User: The target is profilin-1 (pfn-1) from Caenorhabditis elegans.

Target sequence: MSGWNAYIDTMTAAAPSIKRCAIVGAADGSVWARTEADNVFKASEEELKTFVALFNDVTQVPAKGADIEGVHYVVPRTEESLIFGKKENTGFFAVKTKSAVLIAVYEGPNEVAAQVRKAVESMQTYLNNAGY

Starting nanobody: EVQLVESGGGLVQPGGSLTLSCAASGFTFDDYALAWYRQAPGKKRELVAGISSGGDTVYMDSVKGRFTISRDNAKNSVYLQMNSLRAEDTAVYYCAAPSYEGYGFDYWGQGTLVTVSS

A model of the two together, with the target as the first chain:
Amino acid sequence: MSGWNAYIDTMTAAAPSIKRCAIVGAADGSVWARTEADNVFKASEEELKTFVALFNDVTQVPAKGADIEGVHYVVPRTEESLIFGKKENTGFFAVKTKSAVLIAVYEGPNEVAAQVRKAVESMQTYLNNAGY
Amino acid sequence: EVQLVESGGGLVQPGGSLTLSCAASGFTFDDYALAWYRQAPGKKRELVAGISSGGDTVYMDSVKGRFTISRDNAKNSVYLQMNSLRAEDTAVYYCAAPSYEGYGFDYWGQGTLVTVSS
Repeated sequence: MSGWNAYIDTMTAAAPSIKRCAIVGAADGSVWARTEADNVFKASEEELKTFVALFNDVTQVPAKGADIEGVHYVVPRTEESLIFGKKENTGFFAVKTKSAVLIAVYEGPNEVAAQVRKAVESMQTYLNNAGY
Repeated sequence: EVQLVESGGGLVQPGGSLTLSCAASGFTFDDYALAWYRQAPGKKRELVAGISSGGDTVYMDSVKGRFTISRDNAKNSVYLQMNSLRAEDTAVYYCAAPSYEGYGFDYWGQGTLVTVSS
């Protein structure tokens, strides 16, 4: 538990525009760590199970969008291990590792989105290299 | 070459309605999400509405219930039906499409002006 919280801290420090984030199990959406307290990542277990299953075929995601924390996002495009969505002045980036899905919810323009993507993909690479 | 051409803007009184159209070319329209953005004078562009390739929609909170985005894949067109218009809806409206290198909707049309004024 405490070890996984350090990865949350690392991501939020790398991209301050991240408002909430989580690390969840890729198989079942179980929460390994998330932002807490004033910035609680609030997604139900059922929603997270549905969300991580999107990575089973990312090519279908742009047709239907994605839901996180009860918010529906349009998904403009995907990559093999990347789903991102947009709504208003907010968005999310989600990446899959060997065992986990990293989810970051942010606010801001495209310059901010690039910083968030970089932070999340750096952690993706680190966790994959560590065998997760 | 990607091209997005907006039309249908104009002057309308508060409470009125307008339909914006966007004709798209230069990409496989059916496979892409499309969006409408707007930019008021002195303000940043904001996402008004988006529509997925399968027809799912998202709206900014202030327009939800008043605006409707739709698409016609046979005509390579996306539409924004704007009802119950308010002065704060005055803006240039842009049709937008994603790029492979970007972080969202990165291709834009030239825009169509909507003015809501008594």

Expert: All structures and outcomes here are computed predictions, untested by experiment.

User: The first trial changes binder Ala33 to Gly in CDR1 and Tyr100 to Pro in CDR3, numbering sequentially along the chain. Neither has known contacts, as the starting design has no reliable pose. Does this give better affinity?

Expert: No, predicted affinity is about equal. The binder still finds no definite site, so the starting design remains the parent.

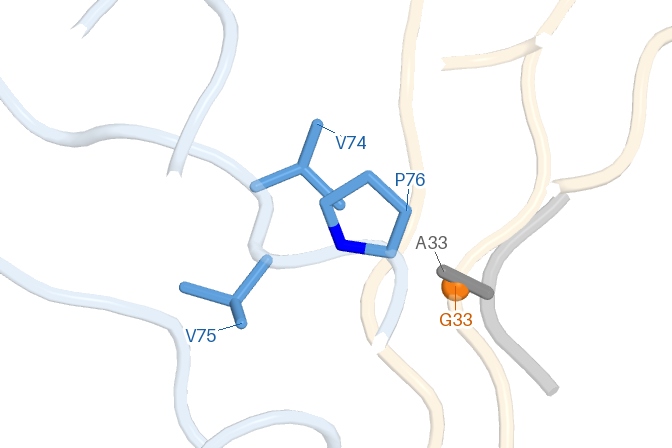
Binder Ala33 to Gly near target Val74, Val75 and Pro76, with the old residue gray, the new orange and the target blue. Here and below, any dashes link polar atoms that lie close in one sampled model; the text follows the consensus of the predictions, so the two can differ.

User: Is binding diminished by changing binder Tyr100 to Trp alone?

Expert: No, it is predicted to be just as poor as before. The larger ring brings no settled pose, and the parent stays.

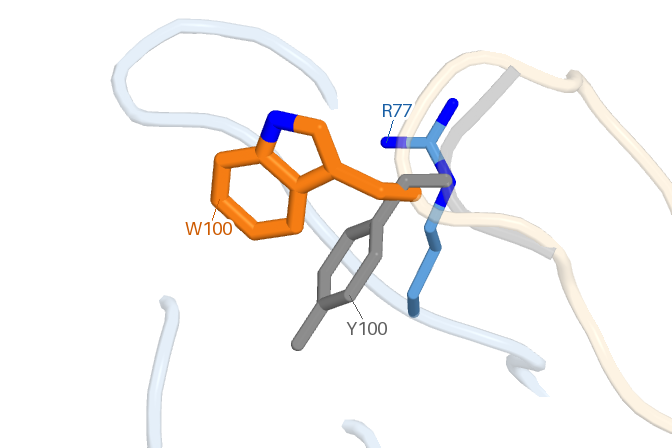
Binder Tyr100 to Trp, with target Arg77.

User: Does pairing Tyr100 to Pro with Gly102 to Asp, both in the binder's CDR3, improve binding?

Expert: No, the prediction is roughly neutral. Placement remains too uncertain to interpret, and neither substitution is kept.

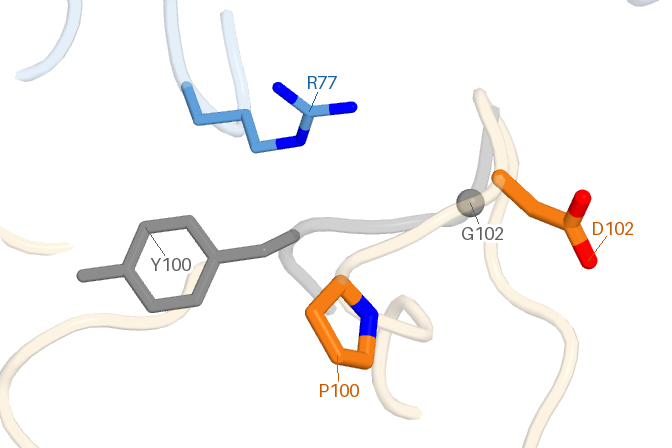
Binder Gly102 to Asp and Tyr100 to Pro, with target Arg77.

User: Do binder Ser53 to Thr and Gly54 to Ala in CDR2, with Tyr100 to Asp, do anything to binding?

Expert: Yes, they strengthen predicted binding, and this becomes the parent. A defined pose appears, with binder Thr53 and Ala54 hydrogen bonding to the backbone of the target's helical Pro62 and Ala63. The backbone of binder Asp100 bonds to target Arg77. A less flexible CDR2 may help, as may an acid near arginine, but no single substitution can be credited.

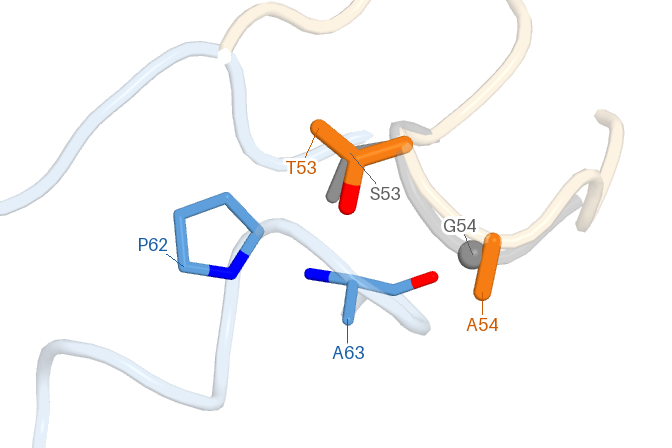
Binder Ser53 to Thr and Gly54 to Ala, with target Pro62 and Ala63.

User: Next come binder Val58 to Leu and Asp100 to Val. Val58, in CDR2, rests on target strand residues His72, Tyr73, Val74 and Lys87, while Asp100 has that bond to Arg77. Is binding stronger or weaker?

Expert: Weaker, by prediction, so both are dropped. The pose becomes uncertain. Leucine may fit the strand surface less well than compact valine, though losing the acid could also matter.

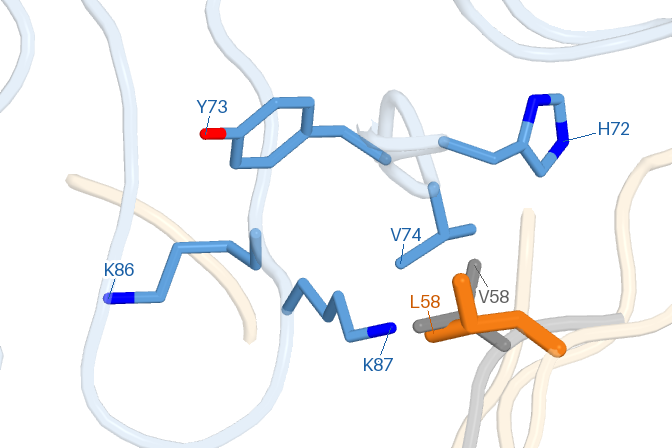
Binder Val58 to Leu, with target His72, Tyr73, Val74 and Lys87.

User: Consider binder Ala54 to Gly, Met60 to Lys and Asp100 to Pro. The old residues contact target Ala63, Glu88 and Arg77 respectively, Met60 from the framework. Does this weaken binding?

Expert: Yes, slightly, in the prediction, and the parent stays. Binder Lys60 gains a salt bridge to Glu88, and Gly54 and Pro100 retain their backbone bonds. Glycine loses the packing against Ala63, which may outweigh the new charge pair.

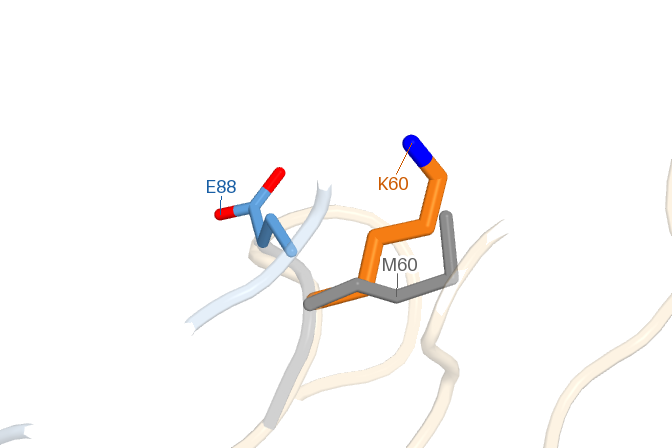
Binder Met60 to Lys, with target Glu88.

User: Now take binder Ser52 to Gly, Ser99 to Arg and Asp100 to Glu. Ser52, in CDR2, hydrogen bonds to target Ala63 and lies against it and Lys64. The other two bond to target Arg77 through their backbones. Is affinity better than the parent's?

Expert: Yes, predicted affinity is far better, and all three carry forward. Binder Gly52 only grazes target Pro62, Ala63 and Val74. Arg99 keeps its backbone bond, while Glu100 hardly reaches Arg77. The gains appear in CDR1: binder Tyr32 packs against Arg77, and Ala33 meets target Pro76 with packing and a backbone hydrogen bond. Removing the serine side chain may let the binder settle differently, though that substitution is not isolated.

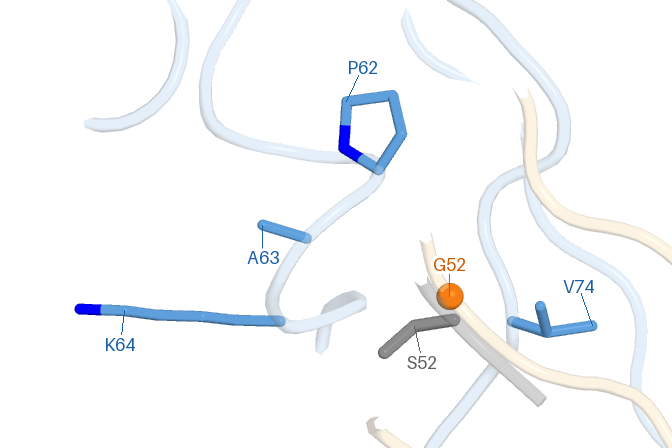
Binder Ser52 to Gly, with target Pro62, Ala63, Lys64 and Val74.

User: Another trial combines binder Tyr32 to Phe, Ala33 to Phe, Gly50 to Pro and Pro98 to Trp. Tyr32, Ala33 and CDR3's Pro98 together cover target loop residues Pro76 and Arg77, and Gly50 in CDR2 brushes target Val74. Is binding diminished?

Expert: Yes, predicted binding is greatly diminished, and the set is discarded. No dependable pose remains. Large rings at 33 and 98 could crowd the target loop, or proline could distort CDR2.

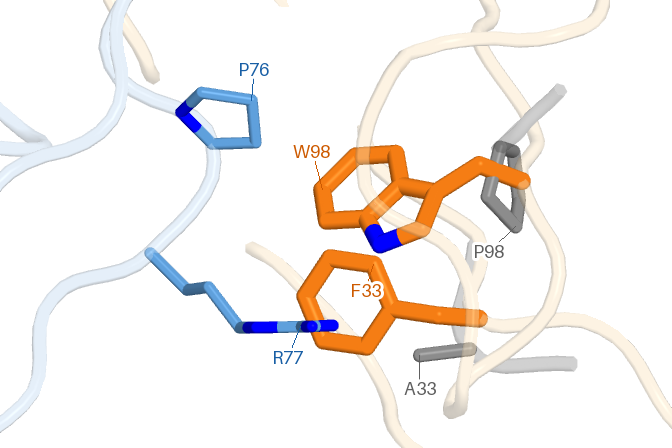
Binder Pro98 to Trp and Ala33 to Phe, with target Pro76 and Arg77 and the old binder overlaid on the new pose.

User: What about binder Ala54 to Met, Gly102 to Met and Phe105 to Gln? Ala54 touches target Ala63, Gly102's backbone bonds to target Arg77 and Arg117, and Phe105 in CDR3 lies on target Val74, Pro76 and Lys86. Does this improve binding?

Expert: No, it makes modelled binding far worse, so the parent stands. The binder has no clear placement. Glutamine may sacrifice the ring's hydrophobic packing, and the methionines may not fit where small residues sit.

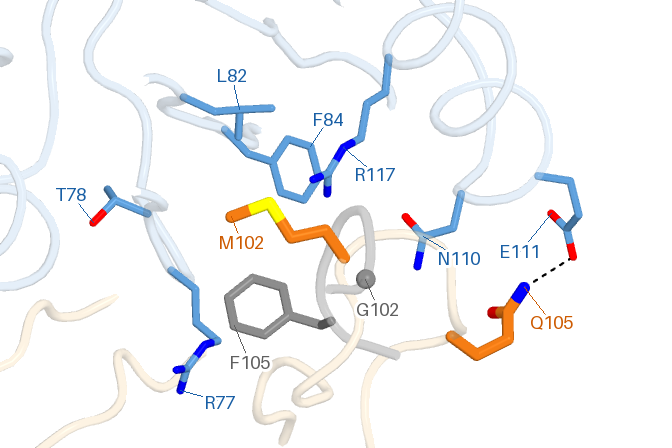
Binder Gly102 to Met and Phe105 to Gln, with target residues including Arg77, Phe84 and Arg117.

User: Next are binder Asp31 to Thr, Leu34 to Met, Ile51 to Val and Glu101 to Thr. The first two, in CDR1, lack steady target contacts. Ile51 skims target Val74, and Glu101's backbone bonds to the target's helical Arg117. Do these affect binding at all?

Expert: Yes, they strengthen it in the prediction, giving a new parent. Binder Thr31 lightly touches target Pro62, Val51 still skims Val74, Thr101 grazes Arg77 and Arg117, and Met34 makes no steady contact. Positions 101 and 102 both lose their bonds to Arg117, so the contacts do not explain the gain.

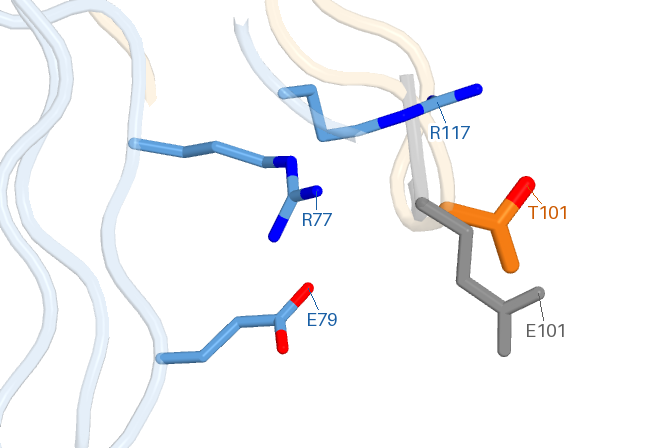
Binder Glu101 to Thr, with target Arg77, Glu79 and Arg117.

User: In this parent, binder Glu100 bonds to target Arg77 through its backbone. With Glu100 to Gln, is binding stronger or weaker?

Expert: Neither; it is computed as about equal, and Glu100 stays. Glutamine keeps the backbone bond, suggesting the charge is dispensable. Elsewhere, binder Gly102 regains its bond to Arg117, while some packing against target Lys86 and Lys87 is lost.

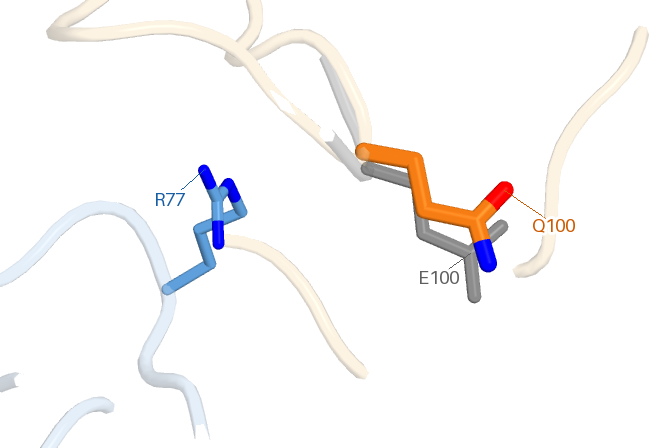
Binder Glu100 to Gln, with target Arg77.

User: Binder Tyr103, in CDR3, sits against target Leu82, Phe84, Phe93 and Arg117. Does Tyr103 to Asp weaken binding?

Expert: No, it slightly strengthens predicted binding and is kept. Asp103 packs against target Phe93, Ala113 and Ala114, and its backbone bonds to target Lys86. Binder Thr101 and Gly102 gain backbone bonds to Arg117. A smaller, acidic residue may help the loop settle among these basic side chains.

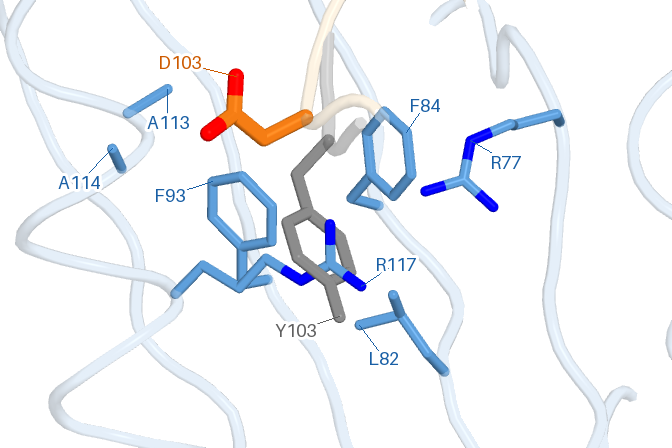
Binder Tyr103 to Asp, with target residues including Phe84, Phe93, Ala113 and Arg117.

User: Binder Val58 still lies on the target strands, and Pro98 on target Pro76 and Arg77. Do Val58 to Phe and Pro98 to Asn give better affinity?

Expert: No, expected affinity is far poorer, and neither is kept. The pose is no longer trustworthy. Phenylalanine may be too bulky, consistent with the leucine trial, or CDR3 may need proline's rigidity.

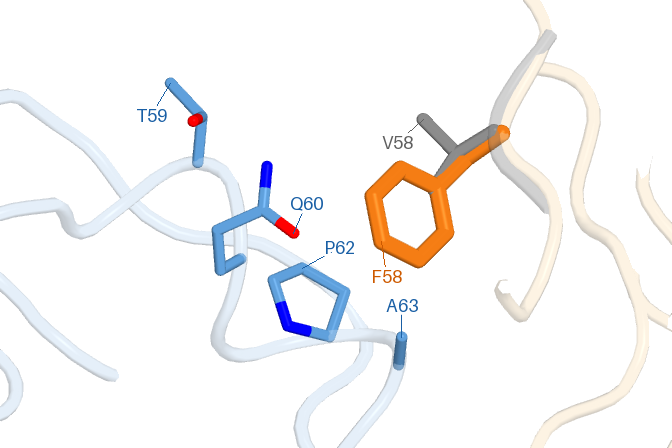
Binder Val58 to Phe, with target Thr59, Gln60, Pro62 and Ala63 and the old binder overlaid on the new pose.

User: Binder Gly55, in CDR2, just brushes target Ala63. Is binding diminished by Gly55 to Phe?

Expert: No, predicted binding is about the same, and the parent stays. Phe55 also scarcely touches Ala63, so the ring probably adds little. Binder Ala54 and Tyr59 gain backbone bonds to target Ala63 and Lys87 respectively, without evident benefit.

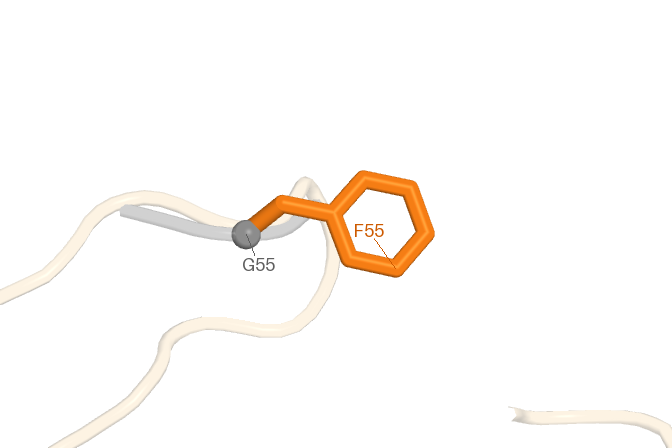
Binder Gly55 to Phe, with no target residue close enough to draw.

User: Which design is best overall, and what does this target want?

Expert: The parent that gains Tyr103 to Asp is best, with far better predicted binding than the start.

Its sequence: EVQLVESGGGLVQPGGSLTLSCAASGFTFDTYAMAWYRQAPGKKRELVAGVGTAGDTVYMDSVKGRFTISRDNAKNSVYLQMNSLRAEDTAVYYCAAPRETGDGFDYWGQGTLVTVSS

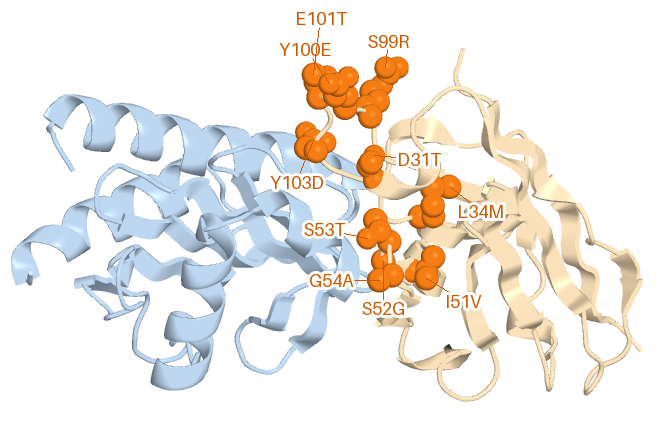
The final complex, with the target pale blue, the binder pale orange and side chains that differ from the start as orange spheres.

The predictions favor backbone hydrogen bonds supported by compact packing. Binder Tyr32, Ala33 and Pro98 cover target Pro76 and Arg77, while the backbone from 99 to 103 bonds to target Arg77, Lys86 and Arg117. Position 100 accepts glutamate or glutamine, and 103 slightly prefers aspartate to tyrosine.

Small residues at binder 52 to 54 suit the target helix at Pro62 and Ala63. Compact Val58 and aromatic Phe105 supply hydrophobic packing around target Val74. Binder Asp56 hydrogen bonds to target His72, and framework Leu47, Met60 and Asp61 meet target Lys86 to Glu88, with Asp61 forming a salt bridge to Lys87.

The predictions argue against enlarging binder Ala33, Val58 or Gly102, or replacing Pro98 or Phe105, although each warning rests on substitutions made in combination.